The target is a histidine kinase from Sulfitobacter, possibly a single domain of it, with the sequence: MIDWLKINSLRDEIGKDDFPEVVEIFIEEVAEMISGLPPKGSRDTLGADLHALKGSALNLGFADFANLCQIGETRAANGDAAGIELEPILKCYEESKNAFLSGLENGKLT

The site is a mostly helical surface where nonpolar side chains lie among many acidic ones. The starting design is a 79-residue minibinder: PFFRRLFRDFREFLLFLLEEYDFDDEEEEAEGIASEVARAIYYFVFSELRKAGYSETFAEDLASSAASRARFLVRRRRQ

This is the structural model for those sequences.
């Protein structure tokens, strides 16, 4: 679900003092993109939307969420944007966010 | 606050670029505009991170993410 090795590397690169700020920014960015998905947004751009979400998900180490975004992006590229099930993707995002924030509080970082 | 300023500057630069490209003129130029905006954002973010001392790999990863985000925003504005 969460790639904690990626997150540890991110923290080491950014620095302990700036890391919480970057995490907050990435979560805000993903939330904004999520809010723009159908039904509020169009399925005409859903492939591109899922591509952008995948990139942000990988930055946060949301490996399972990023994989679902990739699968949806591939379906859109094959002309099946109407068939993409967003509910599992959104559920995975919420679970990933909760696991990530809980892990930060429980000292999963080394 | 470096990253808050970077993200604010990224968004302000994106808005500036979007004002320079008048989407009302021609719809068929939308993908070309998205690519030009994404490229400009990529180099902006990459340059700022490298000036701040972050590794090339980190700067590339973040700049690529910002470029994808910019492309997404250009496409949505066209709607």
């Amino acid at each position: 679900m969460i790639d904690w090795l990626k997150i540890n590397s991110l923290r080491d690169e950014i620095g302990k003092d700036d890391f919480p700020e970057v995490v907050e920014i990435f979560i805000e960015e993903v939330a904004e993109m999520i809010s723009g998905l159908p039904p509020k947004g169009s399925r005409d751009t859903l492939g591109a939307d899922l591509h952008a979400l995948k990139g942000s998900a990988l930055n946060l180490g949301f490996a399972d969420f990023a994989n679902l975004c990739q699968i949806g992006e591939t379906r859109a590229a094959n002309g099946d944007a109407a068939g993409i099930e967003l509910e599992p993707i959104l559920k995975c995002y919420e679970e990933s966010k909760n696991a990530f924030l809980s892990g930060l509080e429980n000292g999963k970082l080394t | 606050p470096f990253f808050r300023r970077l993200f604010r500057d990224f968004r302000e630069f994106l808005l500036f670029l979007l004002e320079e490209y008048d989407f009302d003129d021609e719809e068929e130029e939308a993908e070309g505009i998205a690519s030009e905006v994404a490229r400009a954002i990529y180099y902006f973010v990459f340059s700022e991170l490298r000036k701040a001392g972050y590794s090339e790999t980190f700067a590339e990863d973040l700049a690529s993410s910002a470029a994808s985000r910019a492309r997404f925003l250009v496409r949505r504005r066209r709607q």

From binder helix 1, F3 and F7 cover target I14, V22, I25 and F26, while R4 and R11 pair with target glutamates. Binder loop residues Y54 and S55 meet target E13, and helix 3 runs from target L10 past M33 to T45. All structures and effects on binding described here come from computation, not experiment.

## Mutant 1: F7H

F7H gives a better predicted binder and becomes the current lead. In binder helix 1, phenylalanine lies against target I25, F26 and E29. Histidine gives up F26, keeps the other two and adds a hydrogen bond to E29. A polar ring probably suits the neighboring carboxylate better than a purely nonpolar one.

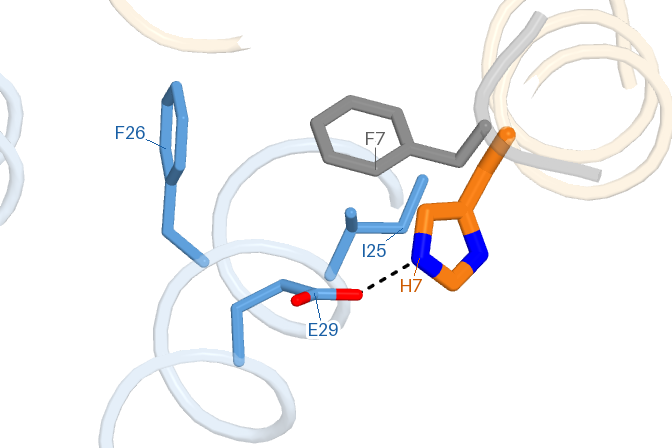
F7H beside target I25, F26 and E29, with the old side chain gray, the new one orange and target residues blue. Only one of the repeated predictions is pictured each time, with dashes for its possible hydrogen bonds; the text follows the consensus of the predictions, so the two can differ.

## Mutant 2: F3M+F72V

The binder with F3M+F72V should bind about as avidly as the current lead, which stays. In helix 1, F3 spans target I14, D18, E21 and V22, whereas methionine reaches only V22. In helix 3, valine trades target M33 for A48, and binder S68 settles against target A52. Gains and losses may cancel.

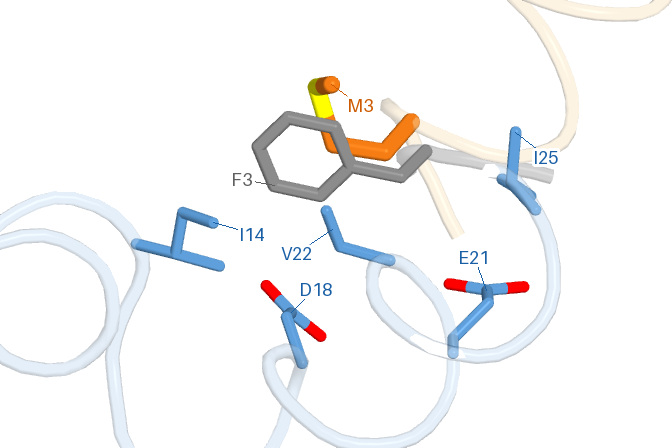
F3M with target I14, D18, E21, V22 and I25.

## Mutant 3: P1Q+F58Y+R75Y

When P1Q+F58Y+R75Y is introduced into the current lead, predicted binding weakens. The N-terminal glutamine makes a backbone hydrogen bond to target E21. In helix 3, Y58 keeps the phenylalanine's contacts with target L10, E13 and I14, and Y75 rests more fully on target A48. These contacts do not explain the decline, and the replacements are dropped.

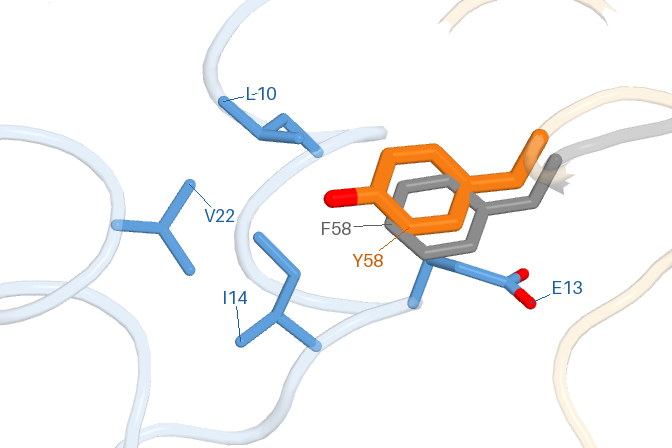
F58Y with target L10, E13, I14 and V22.

## Mutant 4: F58A+L73I

The binder bearing F58A+L73I is expected to stick about as well as the current lead, and is not adopted. Alanine loses target L10 and I14, and the adjoining binder loop exchanges hydrogen bonds: S55 releases target E13 while Y54 finds target D18. Binder position 73 makes no lasting contact in either form. The ring at 58 appears dispensable.

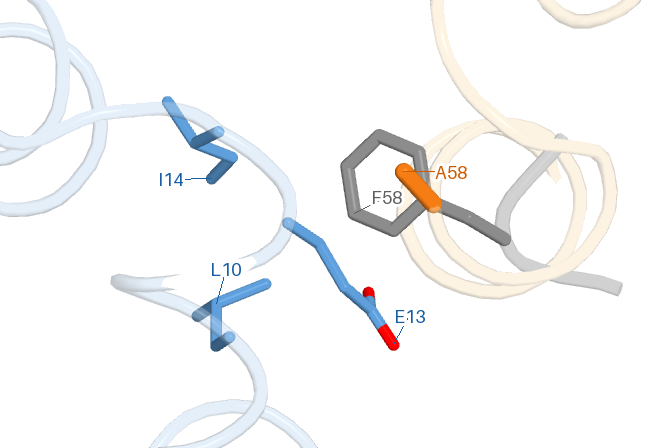
F58A with target L10, E13 and I14.

## Mutant 5: S68D+R69M

S68D+R69M yields a better binder in the model, and both helix 3 replacements enter the current lead. Aspartate meets target A52, where serine had no stable partner. Methionine gives up arginine's salt bridges to target E29 and E32 and lies against E32 and M33. Farther along, binder F72 gains target G36 and binder R75 pairs with target D49, although binder R11 loses target E29. Nonpolar packing near M33 may be worth more than the exposed ion pairs, but neither replacement is tested alone.

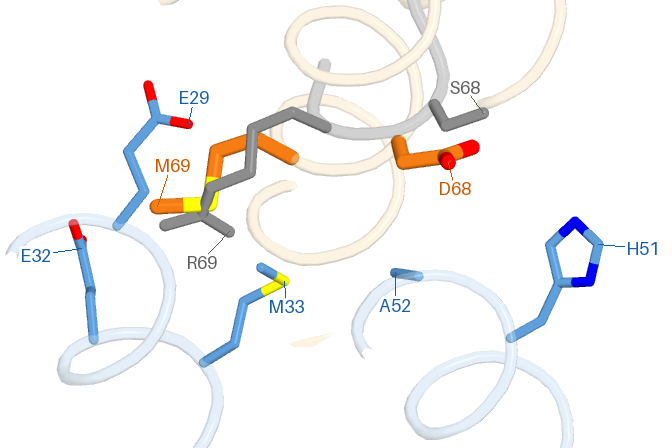
S68D and R69M with target E29, E32, M33, H51 and A52.

## Mutant 6: F3Q+F72I+R75H

With F3Q+F72I+R75H, the binder should bind far less avidly than the current lead. It cannot be placed reliably on the target, so its new contacts are unknown. The replacements remove the ring over target I14 and V22, the ring over target M33, and the arginine paired with target D49. Disturbing both helices at once may be too much.

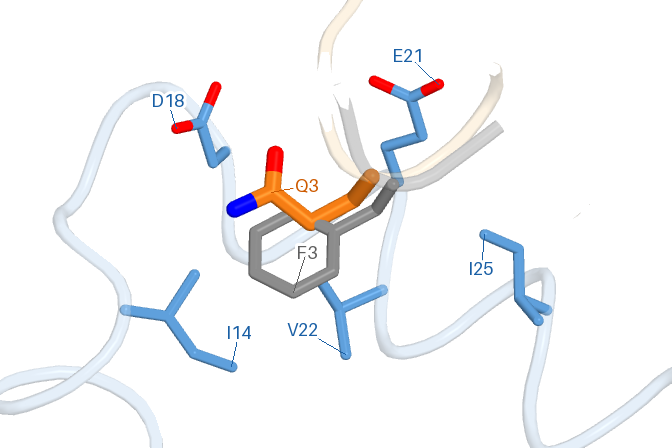
F3Q with target I14, D18, E21, V22 and I25.

## Mutant 7: F2K+D61N+S65Q

Introducing F2K+D61N+S65Q leaves computed binding essentially unchanged, and the current lead stands. All three original side chains only graze the target. Binder K2 now forms a salt bridge with target D18, while N61 and Q65 in helix 3 hydrogen-bond to target N59 and S56, respectively. Such polar contacts may only repay the cost of displacing water.

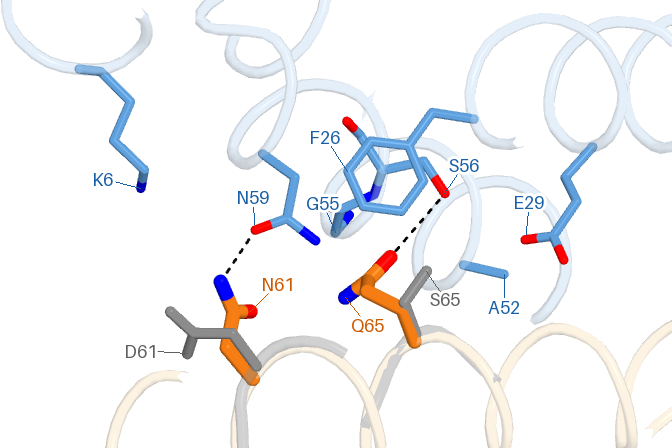
D61N and S65Q with target K6, G55, S56, N59 and nearby residues.

## Mutant 8: F2L+Q79M

The binder bearing F2L+Q79M is predicted to stick worse than the current lead. Leucine loses a marginal contact with target E21. At the binder's C-terminus, glutamine hydrogen-bonds to target T45 and the backbone of S42, but methinine lacks the amide and finds no lasting partner. The bridge from binder R75 to target D49 also goes. A loosened C-terminus is a plausible cause, though F2L may contribute.

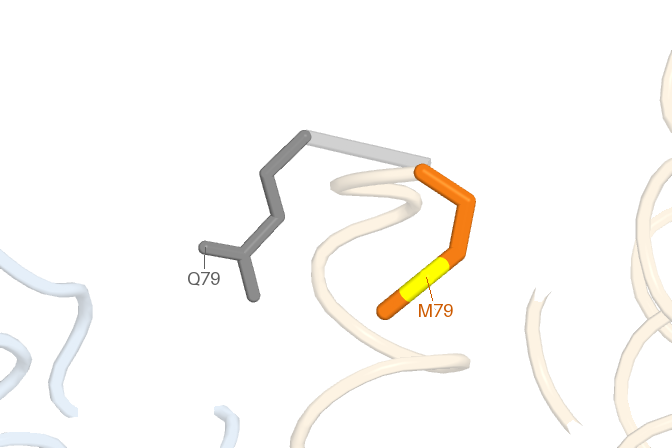
Q79M, with the old binder laid onto the new pose and no target residue near enough to draw.

## Mutant 9: S55N+F72L+R76N

S55N+F72L+R76N makes a worse predicted binder than the current lead. In the binder loop, N55 gains hydrogen bonds to target E13. In helix 3, however, L72 leaves target E32, M33 and G36 to sit on A48 and D49, and the shorter N76 no longer reaches target G36. Binder R75 also loses target T45 and D49. The losses along helix 3 seem to outweigh the gain in the loop.

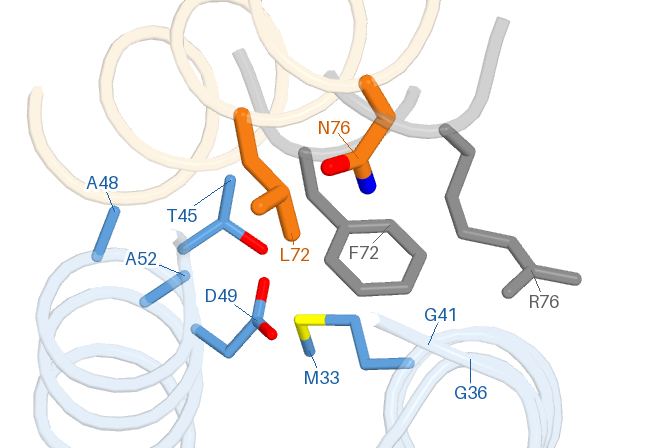
F72L and R76N with target M33, G36, T45, A48, D49 and neighbors.

## Mutant 10: F3M+R4Q+F72Y

The binder with F3M+R4Q+F72Y should bind less avidly than the current lead. M3 again touches only target V22, and neutral Q4 forfeits arginine's salt bridges to target E24 and E28 along with its contact with I25. Y72 keeps target M33 and D49 and hydrogen-bonds to the E32 backbone. Since F3M is tolerated in mutant 2, R4Q is a reasonable suspect, but it is not isolated.

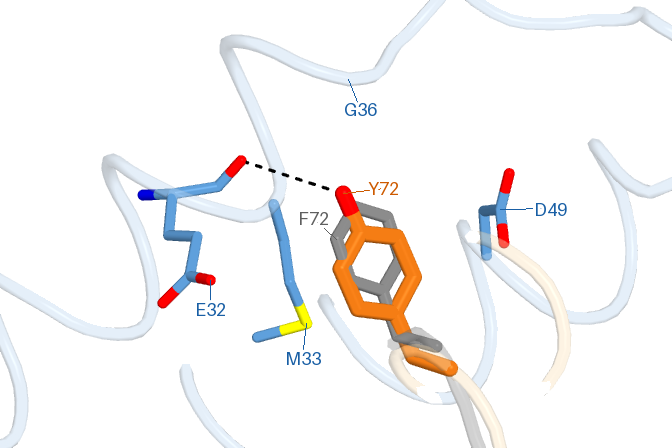
F72Y with target E32, M33, G36 and D49.

## Mutant 11: R11N+Y54F+S65V

When R11N+Y54F+S65V is introduced into the current lead, modelled binding weakens. In helix 1, the short, uncharged asparagine cannot keep arginine's salt bridge to target E32. F54 in the binder loop leans on target E13, and V65 in helix 3 only brushes target F26 and its surroundings. Losing a positive charge opposite acidic residues may explain the result.

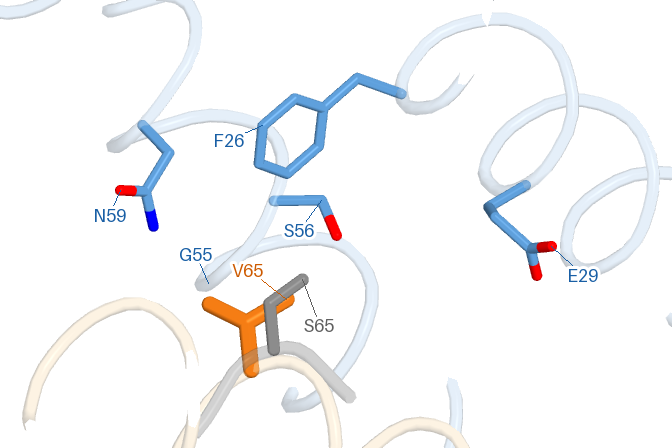
S65V with target F26, E29, G55, S56 and N59.

## Mutant 12: F72E

The binder bearing F72E is expected to stick worse than the current lead. Glutamate abandons the ring's contacts with target E32, M33 and G36 and lies against A48 and D49, bringing two negative charges together. Binder R75 loses its bridge to that same aspartate. Repulsion is a likely cause, and a new contact between binder D68 and target H51 evidently does not compensate.

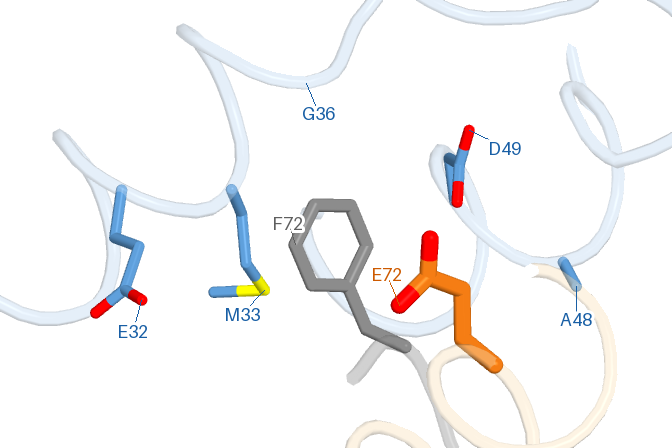
F72E with target E32, M33, G36, A48 and D49.

## Mutant 13: P1N+Y54D+D61Q

P1N+Y54D+D61Q produces a far worse predicted binder than the current lead, with no trustworthy bound arrangement. Beforehand, binder P1 rests on target E21, while Y54 and D61 make only glancing contacts. Aspartate at loop position 54 would face target E13 and D18, so repulsion is possible, but there are no new contacts to confirm it.

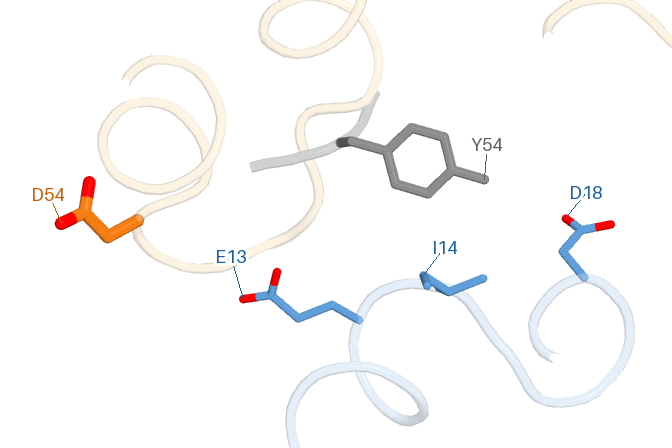
Y54D, laid onto the earlier design's pose, with target E13, I14 and D18.

## Mutant 14: F3I+R4K+F10K

With F3I+R4K+F10K, all in helix 1, the binder should bind less avidly than the current lead. Isoleucine keeps target D18 and V22 but loses I14 and E21. K4 retains the positive charge yet loses target I25 and the bridges to E24 and E28, suggesting that arginine's reach and broad guanidinium group matter. A new bridge from binder K10 to target E29 does not rescue the combination.

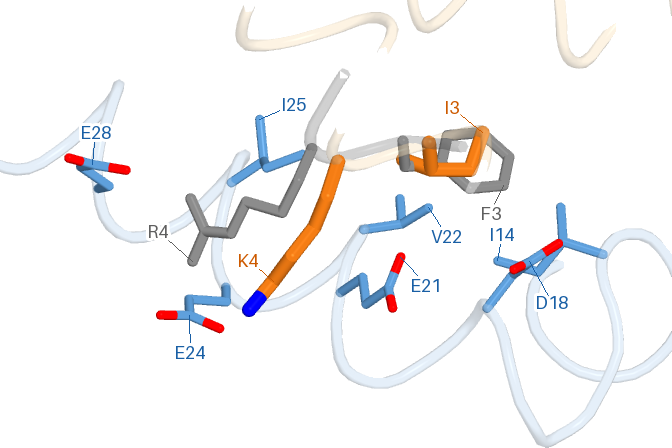
F3I and R4K with target I14, D18, E21, V22, E24, I25 and E28.

## Mutant 15: D68K+R76L

Introducing D68K+R76L into the current lead weakens computed binding. In helix 3, lysine keeps target A52 and adds H51, leucine keeps target G36, and binder M69 slips off target E32. The contacts offer little explanation. The charge reversal beside target H51 or the loss of arginine near an acidic surface could be responsible.

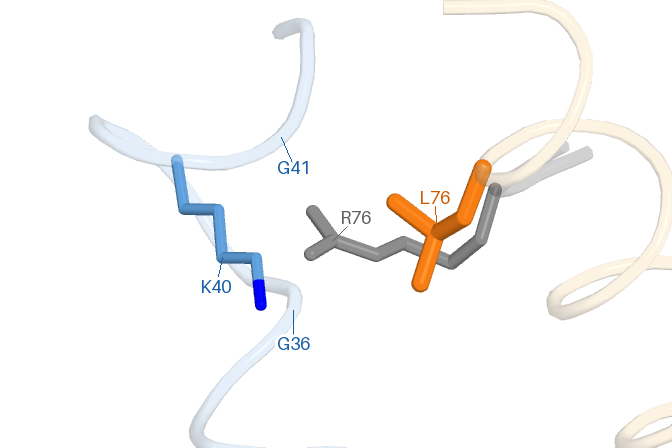
R76L with target G36, K40 and G41.

## Mutant 16: E28G+F72A

The binder bearing E28G+F72A is predicted to stick better than the current lead and takes its place. Binder position 28 lies in a loop and has no persistent target contact before or after. A72 keeps target M33, gains A48 and releases E32, G36 and D49. Binder D68 now hydrogen-bonds to target H51, and binder R11 regains target E29.

A small side chain may let helix 3 seat differently without the repulsion inferred for F72E, though E28G could also contribute. The bridge from binder R75 to target D49 disappears here too, so its loss alone is a poor explanation for earlier declines.

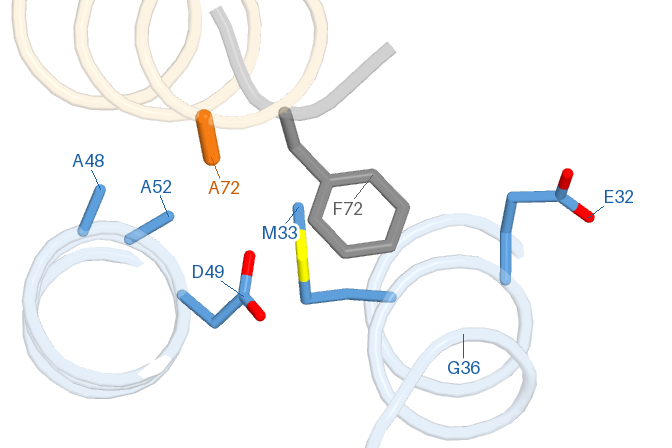
F72A with target E32, M33, G36, A48, D49 and A52.

## Mutant 17: F58L

F58L brings no appreciable change in predicted binding, so the current lead is retained. Leucine keeps target E13 but loses L10 and I14, and binder Y54 moves off target E13. As with alanine in mutant 4, the ring's extra packing appears to be worth little.

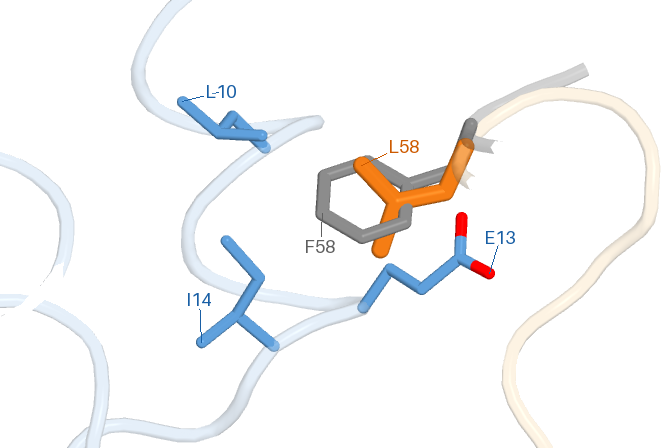
F58L with target L10, E13 and I14.

## Mutant 18: R11I+F58R

The binder with R11I+F58R should bind less avidly than the current lead. Isoleucine removes the helix 1 salt bridge to target E29 and puts nothing in its place. R58 pairs with target E13 but loses I14, and binder D61 loses its bridge to target K6. Both mutants that replace R11 fare worse, which supports keeping it, although each carries other replacements.

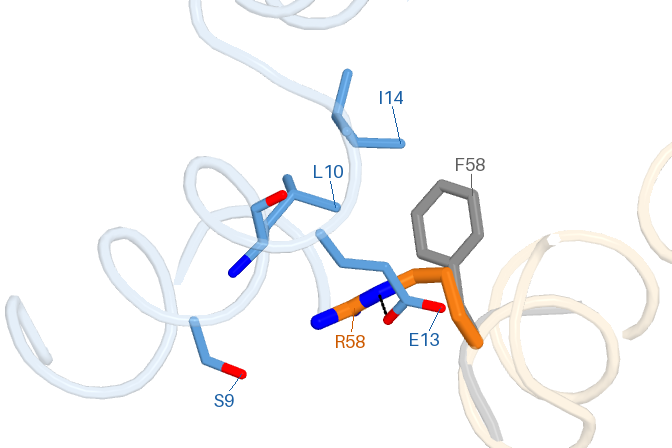
F58R with target S9, L10, E13 and I14.

## Mutant 19: L18I+F58L+S65V

When L18I+F58L+S65V is introduced into the current lead, predicted binding improves, and all three replacements are kept. Valine exchanges serine's hydrogen bond to target S56 for nonpolar contact with target F26. L58 touches target E13 and I14, while position 18 in helix 1 stays out of steady contact.

F58L alone is neutral, which points toward valine's packing. S65V also appears in the weaker mutant 11, but there it scarcely reaches F26 and accompanies the loss of R11. An indirect effect of L18I remains possible.

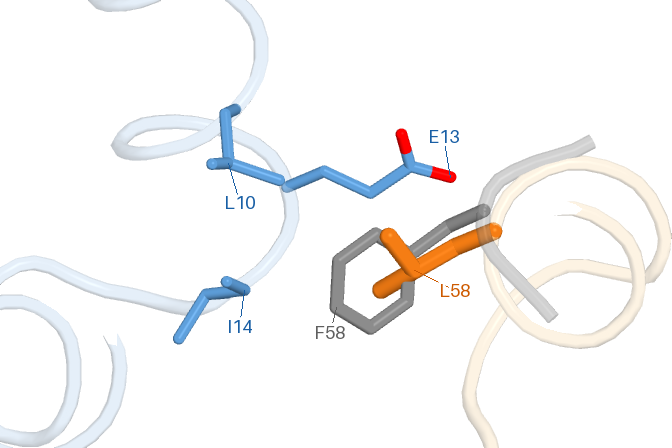
F58L with target L10, E13 and I14.

## The final design and what the target favors

Mutant 19 is the best design overall and is predicted to bind far better than the start. It carries F7H+L18I+E28G+F58L+S65V+S68D+R69M+F72A, giving the sequence: PFFRRLHRDFREFLLFLIEEYDFDDEEGEAEGIASEVARAIYYFVFSELRKAGYSETLAEDLASVAADMARALVRRRRQ

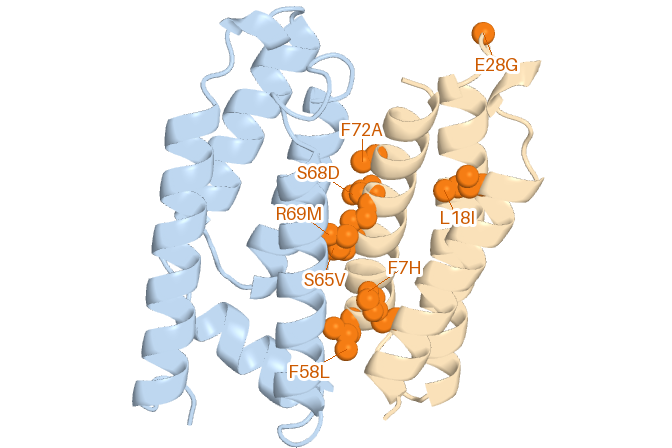
The final complex, with the target pale blue, the binder pale orange and the side chains that differ from the start as orange spheres.

The predictions favor two binder helices that cover the target's nonpolar residues and offer polar partners to the acids around them. On helix 1, that means phenylalanine at 3 over target I14 and V22, arginine at 4 for target E24 and E28, and histidine at 7 with arginine at 11 for target E29. Of all the gains, only histidine's is traced to a single replacement.

On helix 3, the favored pattern is nonpolar L62 and V65 against target F26, M69 and a small A72 against target M33, and D68 hydrogen-bonded to target H51. Binder R76, which finally pairs with target D49, and Q79, beside target T45, appear worth keeping. Binder position 58 does not seem to need an aromatic ring.

The predictions argue against an acidic residue at binder 72 and, less certainly, at 54, where each would face target carboxylates. They also disfavor combinations that remove the helix 1 arginines or change F3, F72 and R75 together. Extra hydrogen bonds and salt bridges do not reliably improve predicted binding, so each is best weighed against the contacts it displaces.